# Swapping side chains on a minibinder for an ApeI dehydratase-like protein

The target is an ApeI dehydratase-like domain-containing protein from Enterobacterales, and the binder is a helical design of 93 residues. Every structure and binding effect here is computed by a predictive model, not measured.

Target sequence: MLPVELVRHDVKKTDETSQVELMLQVDPDLFWFNGHFTGQPLLPGVAQLDWVMHYATTVLAQGWTFLSIENIKFQQPILPGKTLRLVLIWHAGKQSLTFSYSILEGDTERTASSGKIKLTPIMEDNPCQ

Starting design: GETFEELMARFEPDSKEAVIEVLEEAFEIFERDLREKRPIRELKKQLLTIAQIMEIYLGVDIDHAEVYPPNMTNYEKAREVGELLRKLLKEAQ

This is the structural model for those sequences.
Amino acid sequence: MLPVELVRHDVKKTDETSQVELMLQVDPDLFWFNGHFTGQPLLPGVAQLDWVMHYATTVLAQGWTFLSIENIKFQQPILPGKTLRLVLIWHAGKQSLTFSYSILEGDTERTASSGKIKLTPIMEDNPCQ
Amino acid sequence: GETFEELMARFEPDSKEAVIEVLEEAFEIFERDLREKRPIRELKKQLLTIAQIMEIYLGVDIDHAEVYPPNMTNYEKAREVGELLRKLLKEAQ
């Protein structure tokens, strides 16, 4: 299950990278919160990575897929109902995708999690052209 | 036995001691599931969840850097990561 996409800014490209910024609403009814955790619901790290991969491979790195986690940091819990800024930066020459989630509350913004993921090309036997 | 998901469902981060107790149980479940060769995708999700809890509630600094060739088994890496995380938990106590 995906968050509600509130805003998607235009992709910014340089010779080496492409970048997208999204504003996402964490719907409190997402199944990701079921049993995680009953006393303190928070967005699982696997959900955070699932959303990163969804947006990265549909918007920036089409034709690429997950290889490995190079680094990840969980600094603040993402609670149900929060508004997030997700920034994705794709560096194709390094096969490296960086992500950053920030929690937006009024005039404040704080980093919730960030990291770096290696991607690999999806293999094709017979491309449709 | 209790599944990883069932354990997480009853986790309440009321104290450092409570977090440590749940993590010890989580490692036991992970190690059982590893021995039973549960799908590697499930094992990797368990490890990521354990790491998230350690970072958020215990402040442990965890750095995973990993690139696997296609012919490397994921079970060996999962075991190594689990051993590292357990060692980090003990050092944090």

The binder's third helix lies across the target's L42 to V46 stretch and its F74 strand. The end of the first helix and the following loop meet the target loop from G35 to Q40, while the loop after the third helix reaches target E70 and K73.

## Step 1: E55→V

Binder E55, in the third helix, rests against target F74 and hydrogen-bonds to its backbone. Valine is disfavored by the calculation, and no reliable pose emerges. Its side chain cannot hydrogen-bond, which may explain the loss.

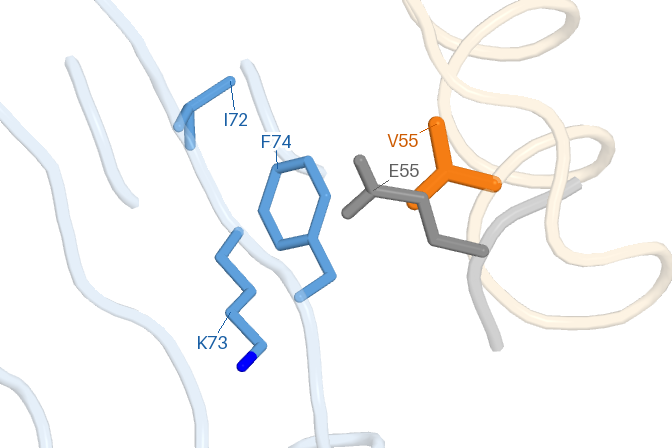
E55→V beside target I72, K73 and F74, with the old side chain gray, the new one orange and target residues blue. Only one of the repeated predictions is pictured each time, with dashes for its possible hydrogen bonds; only those that persist from model to model count as bonds in the text.

## Step 2: A9→K

In the first helix, binder A9 touches target G35 and hydrogen-bonds through its backbone to G35 and T38. The swap is predicted to be tolerated but brings no gain, so alanine stays. Lysine keeps those contacts, probably because they rely mostly on the main chain.

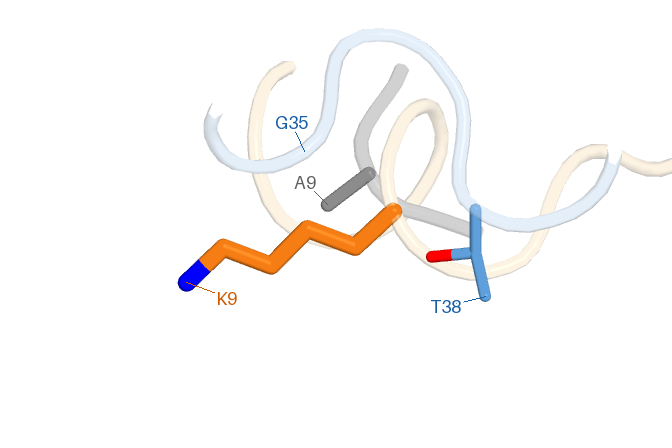
A9→K near target G35 and T38.

## Step 3: A9→S + E12→S + K45→F + H64→F

Binder A9 sits by target G35 and T38, E12 against G39, and K45 against V46. Binder H64, in a loop, has no consistent partner. The modelled interface improves greatly, making this the best design so far.

The pose shifts. Binder F45 covers target P44 and V46, F64 lies on I72 and F74, and the serines only graze T38 and G39. Binder Y68 and P70 now reach target F66 and S68. Burying rings against nonpolar surface is a plausible source of the gain, but no single swap can be credited.

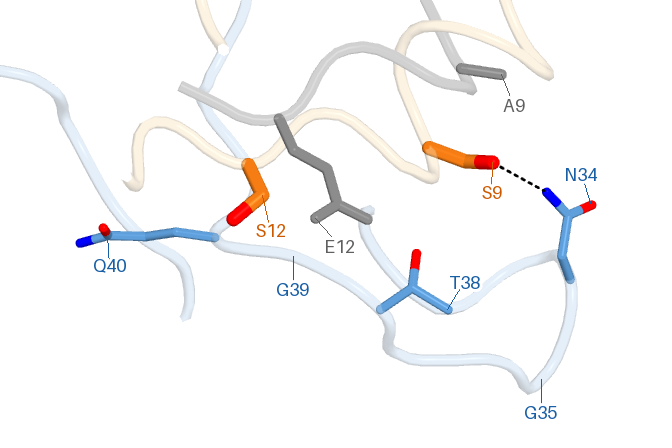
A9→S and E12→S beside target N34, G35, T38, G39 and Q40.

## Step 4: F11→K + Q52→K + E55→D + Y57→F

Binder F11 shares a backbone hydrogen bond with target Q40. Binder Q52 nestles among target L42, P44 and F74, hydrogen-bonding to the backbone of L43 and G45. Binder E55 meets target K73 and F74, and Y57 touches P77.

Together the swaps are predicted to be severely damaging, and the binder finds no dependable placement. Trading Q52's neutral amide for a charge in so enclosed a spot is one suspect, though the swaps cannot be separated here.

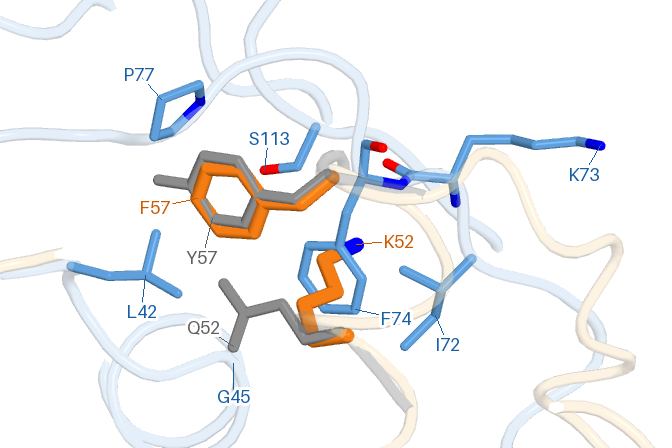
Q52→K and Y57→F laid onto the earlier design's pose, near target L42, G45, F74 and P77.

## Step 5: S12→L

Binder S12, in the first loop, only brushes target G39. Leucine is predicted to weaken binding, so serine remains. The larger side chain makes the same faint contact, leaving the decline unexplained.

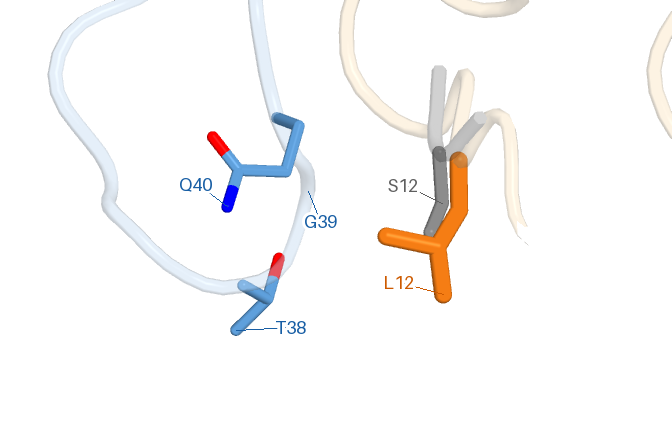
S12→L near target T38, G39 and Q40.

## Step 6: F27→L

Binder F27, in the second helix, makes no lasting contact with the target. The calculation favors leucine, and this becomes the best design so far. L27 also stays clear of the target, but binder S9 gains contact with target F37 and I53 with L42, while P13 leaves Q40. The effect is presumably indirect, perhaps through the packing of the binder's helices.

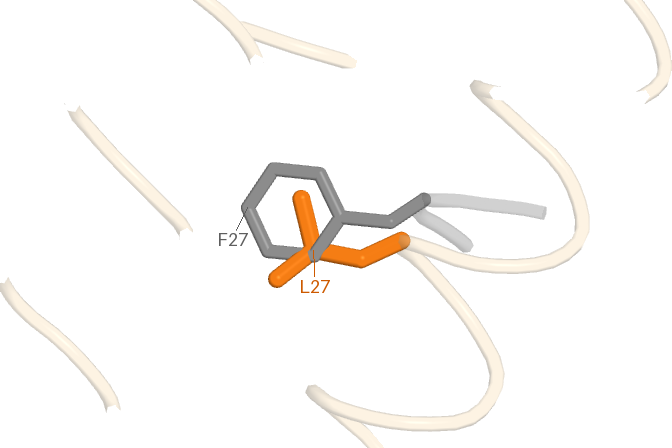
F27→L, with no target residue close enough to be drawn.

## Step 7: Y68→W

Binder Y68, a loop residue, lies against target F66 and I69. With tryptophan the modelled interface deteriorates, so tyrosine is kept. The new ring retains target I69 but trades F66 for L49, and binder S9 and I53 lose their hold on target F37 and L42. The bulkier ring may nudge the binder out of position.

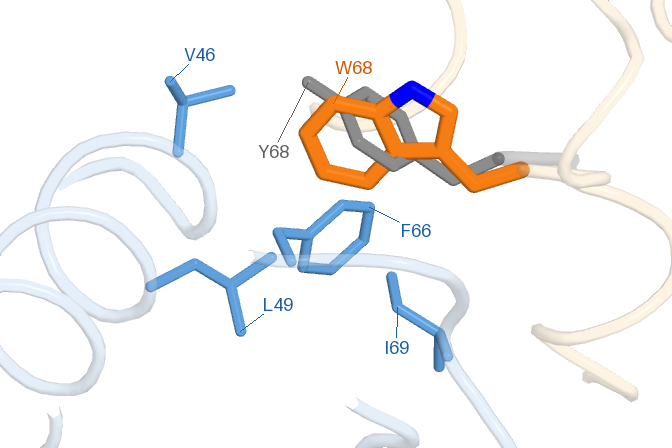
Y68→W among target V46, L49, F66 and I69.

## Step 8: R79→K

Binder R79 is in the fourth helix, off the interface. Predicted binding is essentially unchanged, and arginine stays. Lysine keeps the charge and likewise finds no target partner, so little effect is expected.

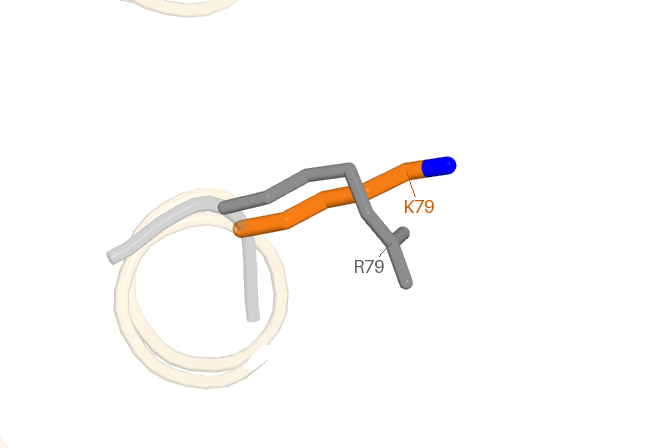
R79→K, with no target residue near enough to show.

## Step 9: R10→H + F11→L + E55→D + Y68→W

Binder R10 skims target T38 and G39, and F11 bonds to the Q40 backbone. Binder E55 forms a salt bridge with target K73 and a hydrogen bond to F74, while Y68 touches F66 and I69. The combination is disfavored by the calculation and set aside.

Binder H10 grazes target G39, and L11 and D55 preserve their predecessors' bonds. Binder W68 again leaves target F66, now touching V46, L49 and I69. Tryptophan was unfavorable alone, so it probably contributes.

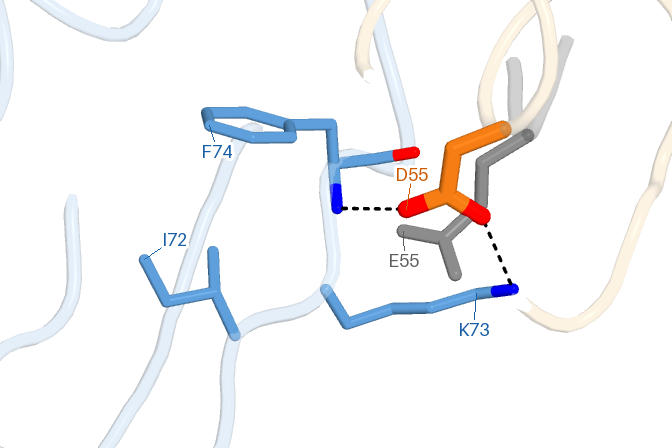
E55→D, one of this step's swaps, beside target I72, K73 and F74.

## Step 10: L84→K

Binder L84, in the fourth helix, has no regular target contact. Lysine is predicted to be tolerated without benefit and is not adopted. It too stays off the target, and although binder S9 loses contacts with target F37 and T38, the net effect is negligible.

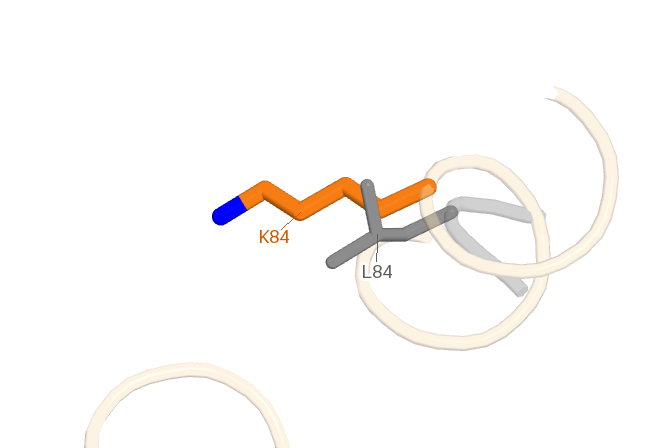
L84→K, with no target residue within drawing range.

## Step 11: F45→Y

In the third helix, binder F45 now covers target W32, P44 and V46. The calculation scarcely distinguishes the two rings, so phenylalanine remains. Tyrosine gives up target P44 but keeps W32 and V46, suggesting that the ring does the work and the hydroxyl adds little.

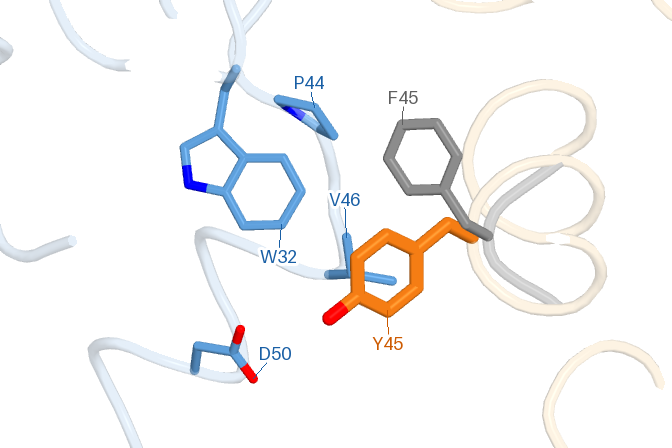
F45→Y near target W32, P44, V46 and D50.

## Step 12: F64→L

Binder F64 presses against target I72 and F74. The modelled interface holds steady with leucine, and the best design so far is unchanged. L64 touches the same residues, so an aliphatic side chain appears to suit this nonpolar patch as well as a ring does.

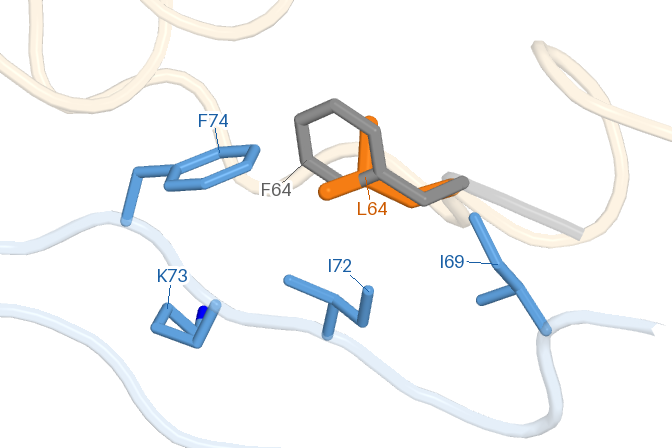
F64→L beside target I69, I72, K73 and F74.

## Step 13: E55→D

Binder E55, which pairs with target K73 and bonds to the F74 backbone, is now shortened by itself. Aspartate is predicted to be tolerated with no advantage, so glutamate stays. D55 keeps both interactions. Set beside valine's result, this suggests that the carboxylate matters more than chain length, and that other swaps drove the losses in steps 4 and 9.

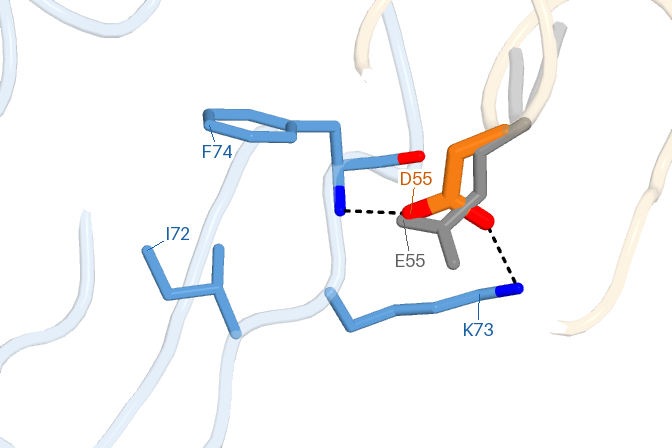
E55→D alone, next to target I72, K73 and F74.

## Step 14: F11→H

Binder F11's steady contact is its backbone hydrogen bond with target Q40. The calculation disfavors histidine, and F11 is retained. H11 touches target F37 and bonds to the T38 backbone instead, while binder M8, S9 and S12 rearrange their hydrogen bonds. The side chain seems to influence how this segment lines up with the target loop.

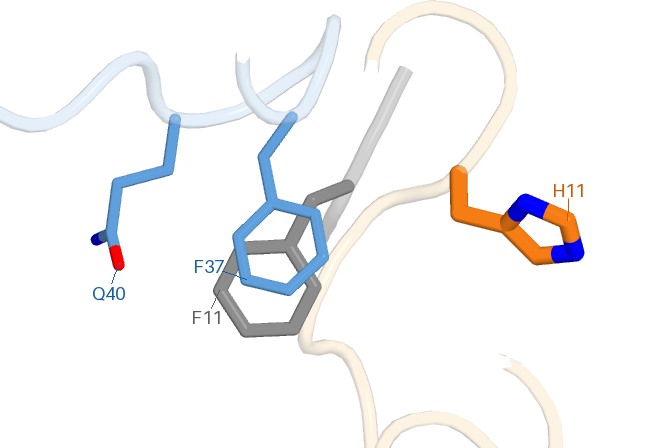
F11→H near target F37 and Q40.

## Step 15: D61→Q

Binder D61, in the loop after the third helix, forms a salt bridge with target K73. Removing its charge is predicted to weaken binding, so aspartate is kept. Q61 has no stable partner, making the lost ion pair the likely cause.

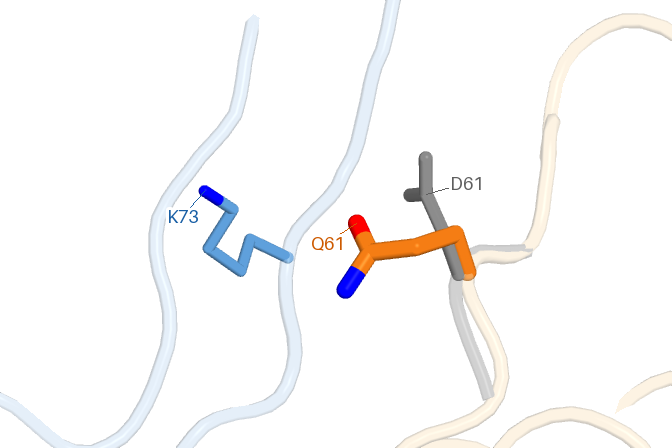
D61→Q beside target K73.

## Step 16: L48→N

Binder L48, in the third helix, sits against target G45 and V46. With asparagine the modelled interface deteriorates sharply, and leucine stays. N48 hardly reaches target V46, and binder I53 comes away from target L42. A smaller, polar side chain probably leaves this nonpolar spot poorly filled.

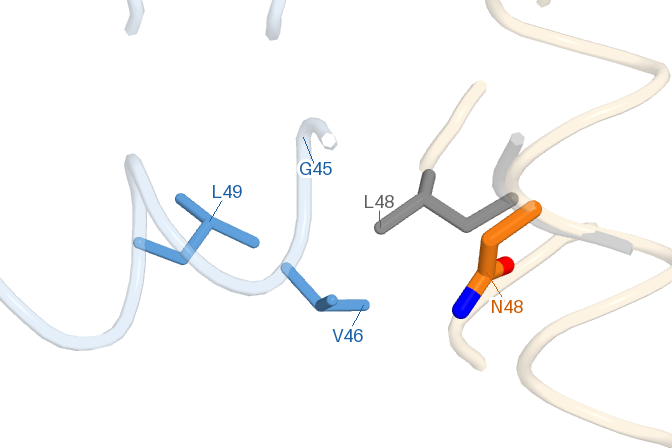
L48→N near target G45, V46 and L49.

## The resulting design

The best design overall comes from step 6 and carries A9→S + E12→S + F27→L + K45→F + H64→F. It is predicted to bind far better than the starting design, with a confidently modelled interface.

Final sequence: GETFEELMSRFSPDSKEAVIEVLEEALEIFERDLREKRPIRELKFQLLTIAQIMEIYLGVDIDFAEVYPPNMTNYEKAREVGELLRKLLKEAQ

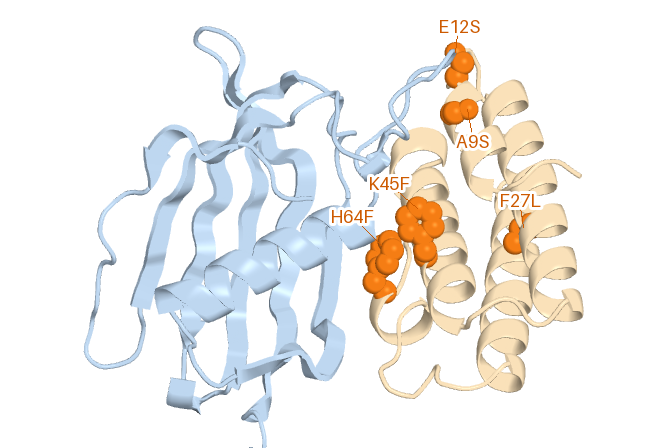
The whole final complex, with the target pale blue, the binder pale orange and side chains that differ from the start as orange spheres.

## What this target wants from a binder

The predictions favor nonpolar cover for target W32, P44, G45 and V46: leucine at binder position 48, and phenylalanine or tyrosine at 45. Target I72 and F74 accept phenylalanine or leucine at binder 64. Binder Q52 bonds to the target backbone at the center, with I53, I56 and Y57 packed nearby, though none of these was varied alone.

Around target K73, the calculation prefers acidic partners: aspartate at binder 61, and glutamate or aspartate at 55, which also bonds to the target F74 backbone. The target loop from F37 to Q40 is held largely through backbone hydrogen bonds, with binder F11 and S12 the preferred choices among those tested alone. Away from the interface, leucine is favored over phenylalanine at binder 27.

The predictions argue against asparagine at binder 48, removing the carboxylate at 55 or 61, tryptophan at 68, histidine at 11 and leucine at 12. Lysine at 52 also deserves caution, although it was tried only alongside other swaps.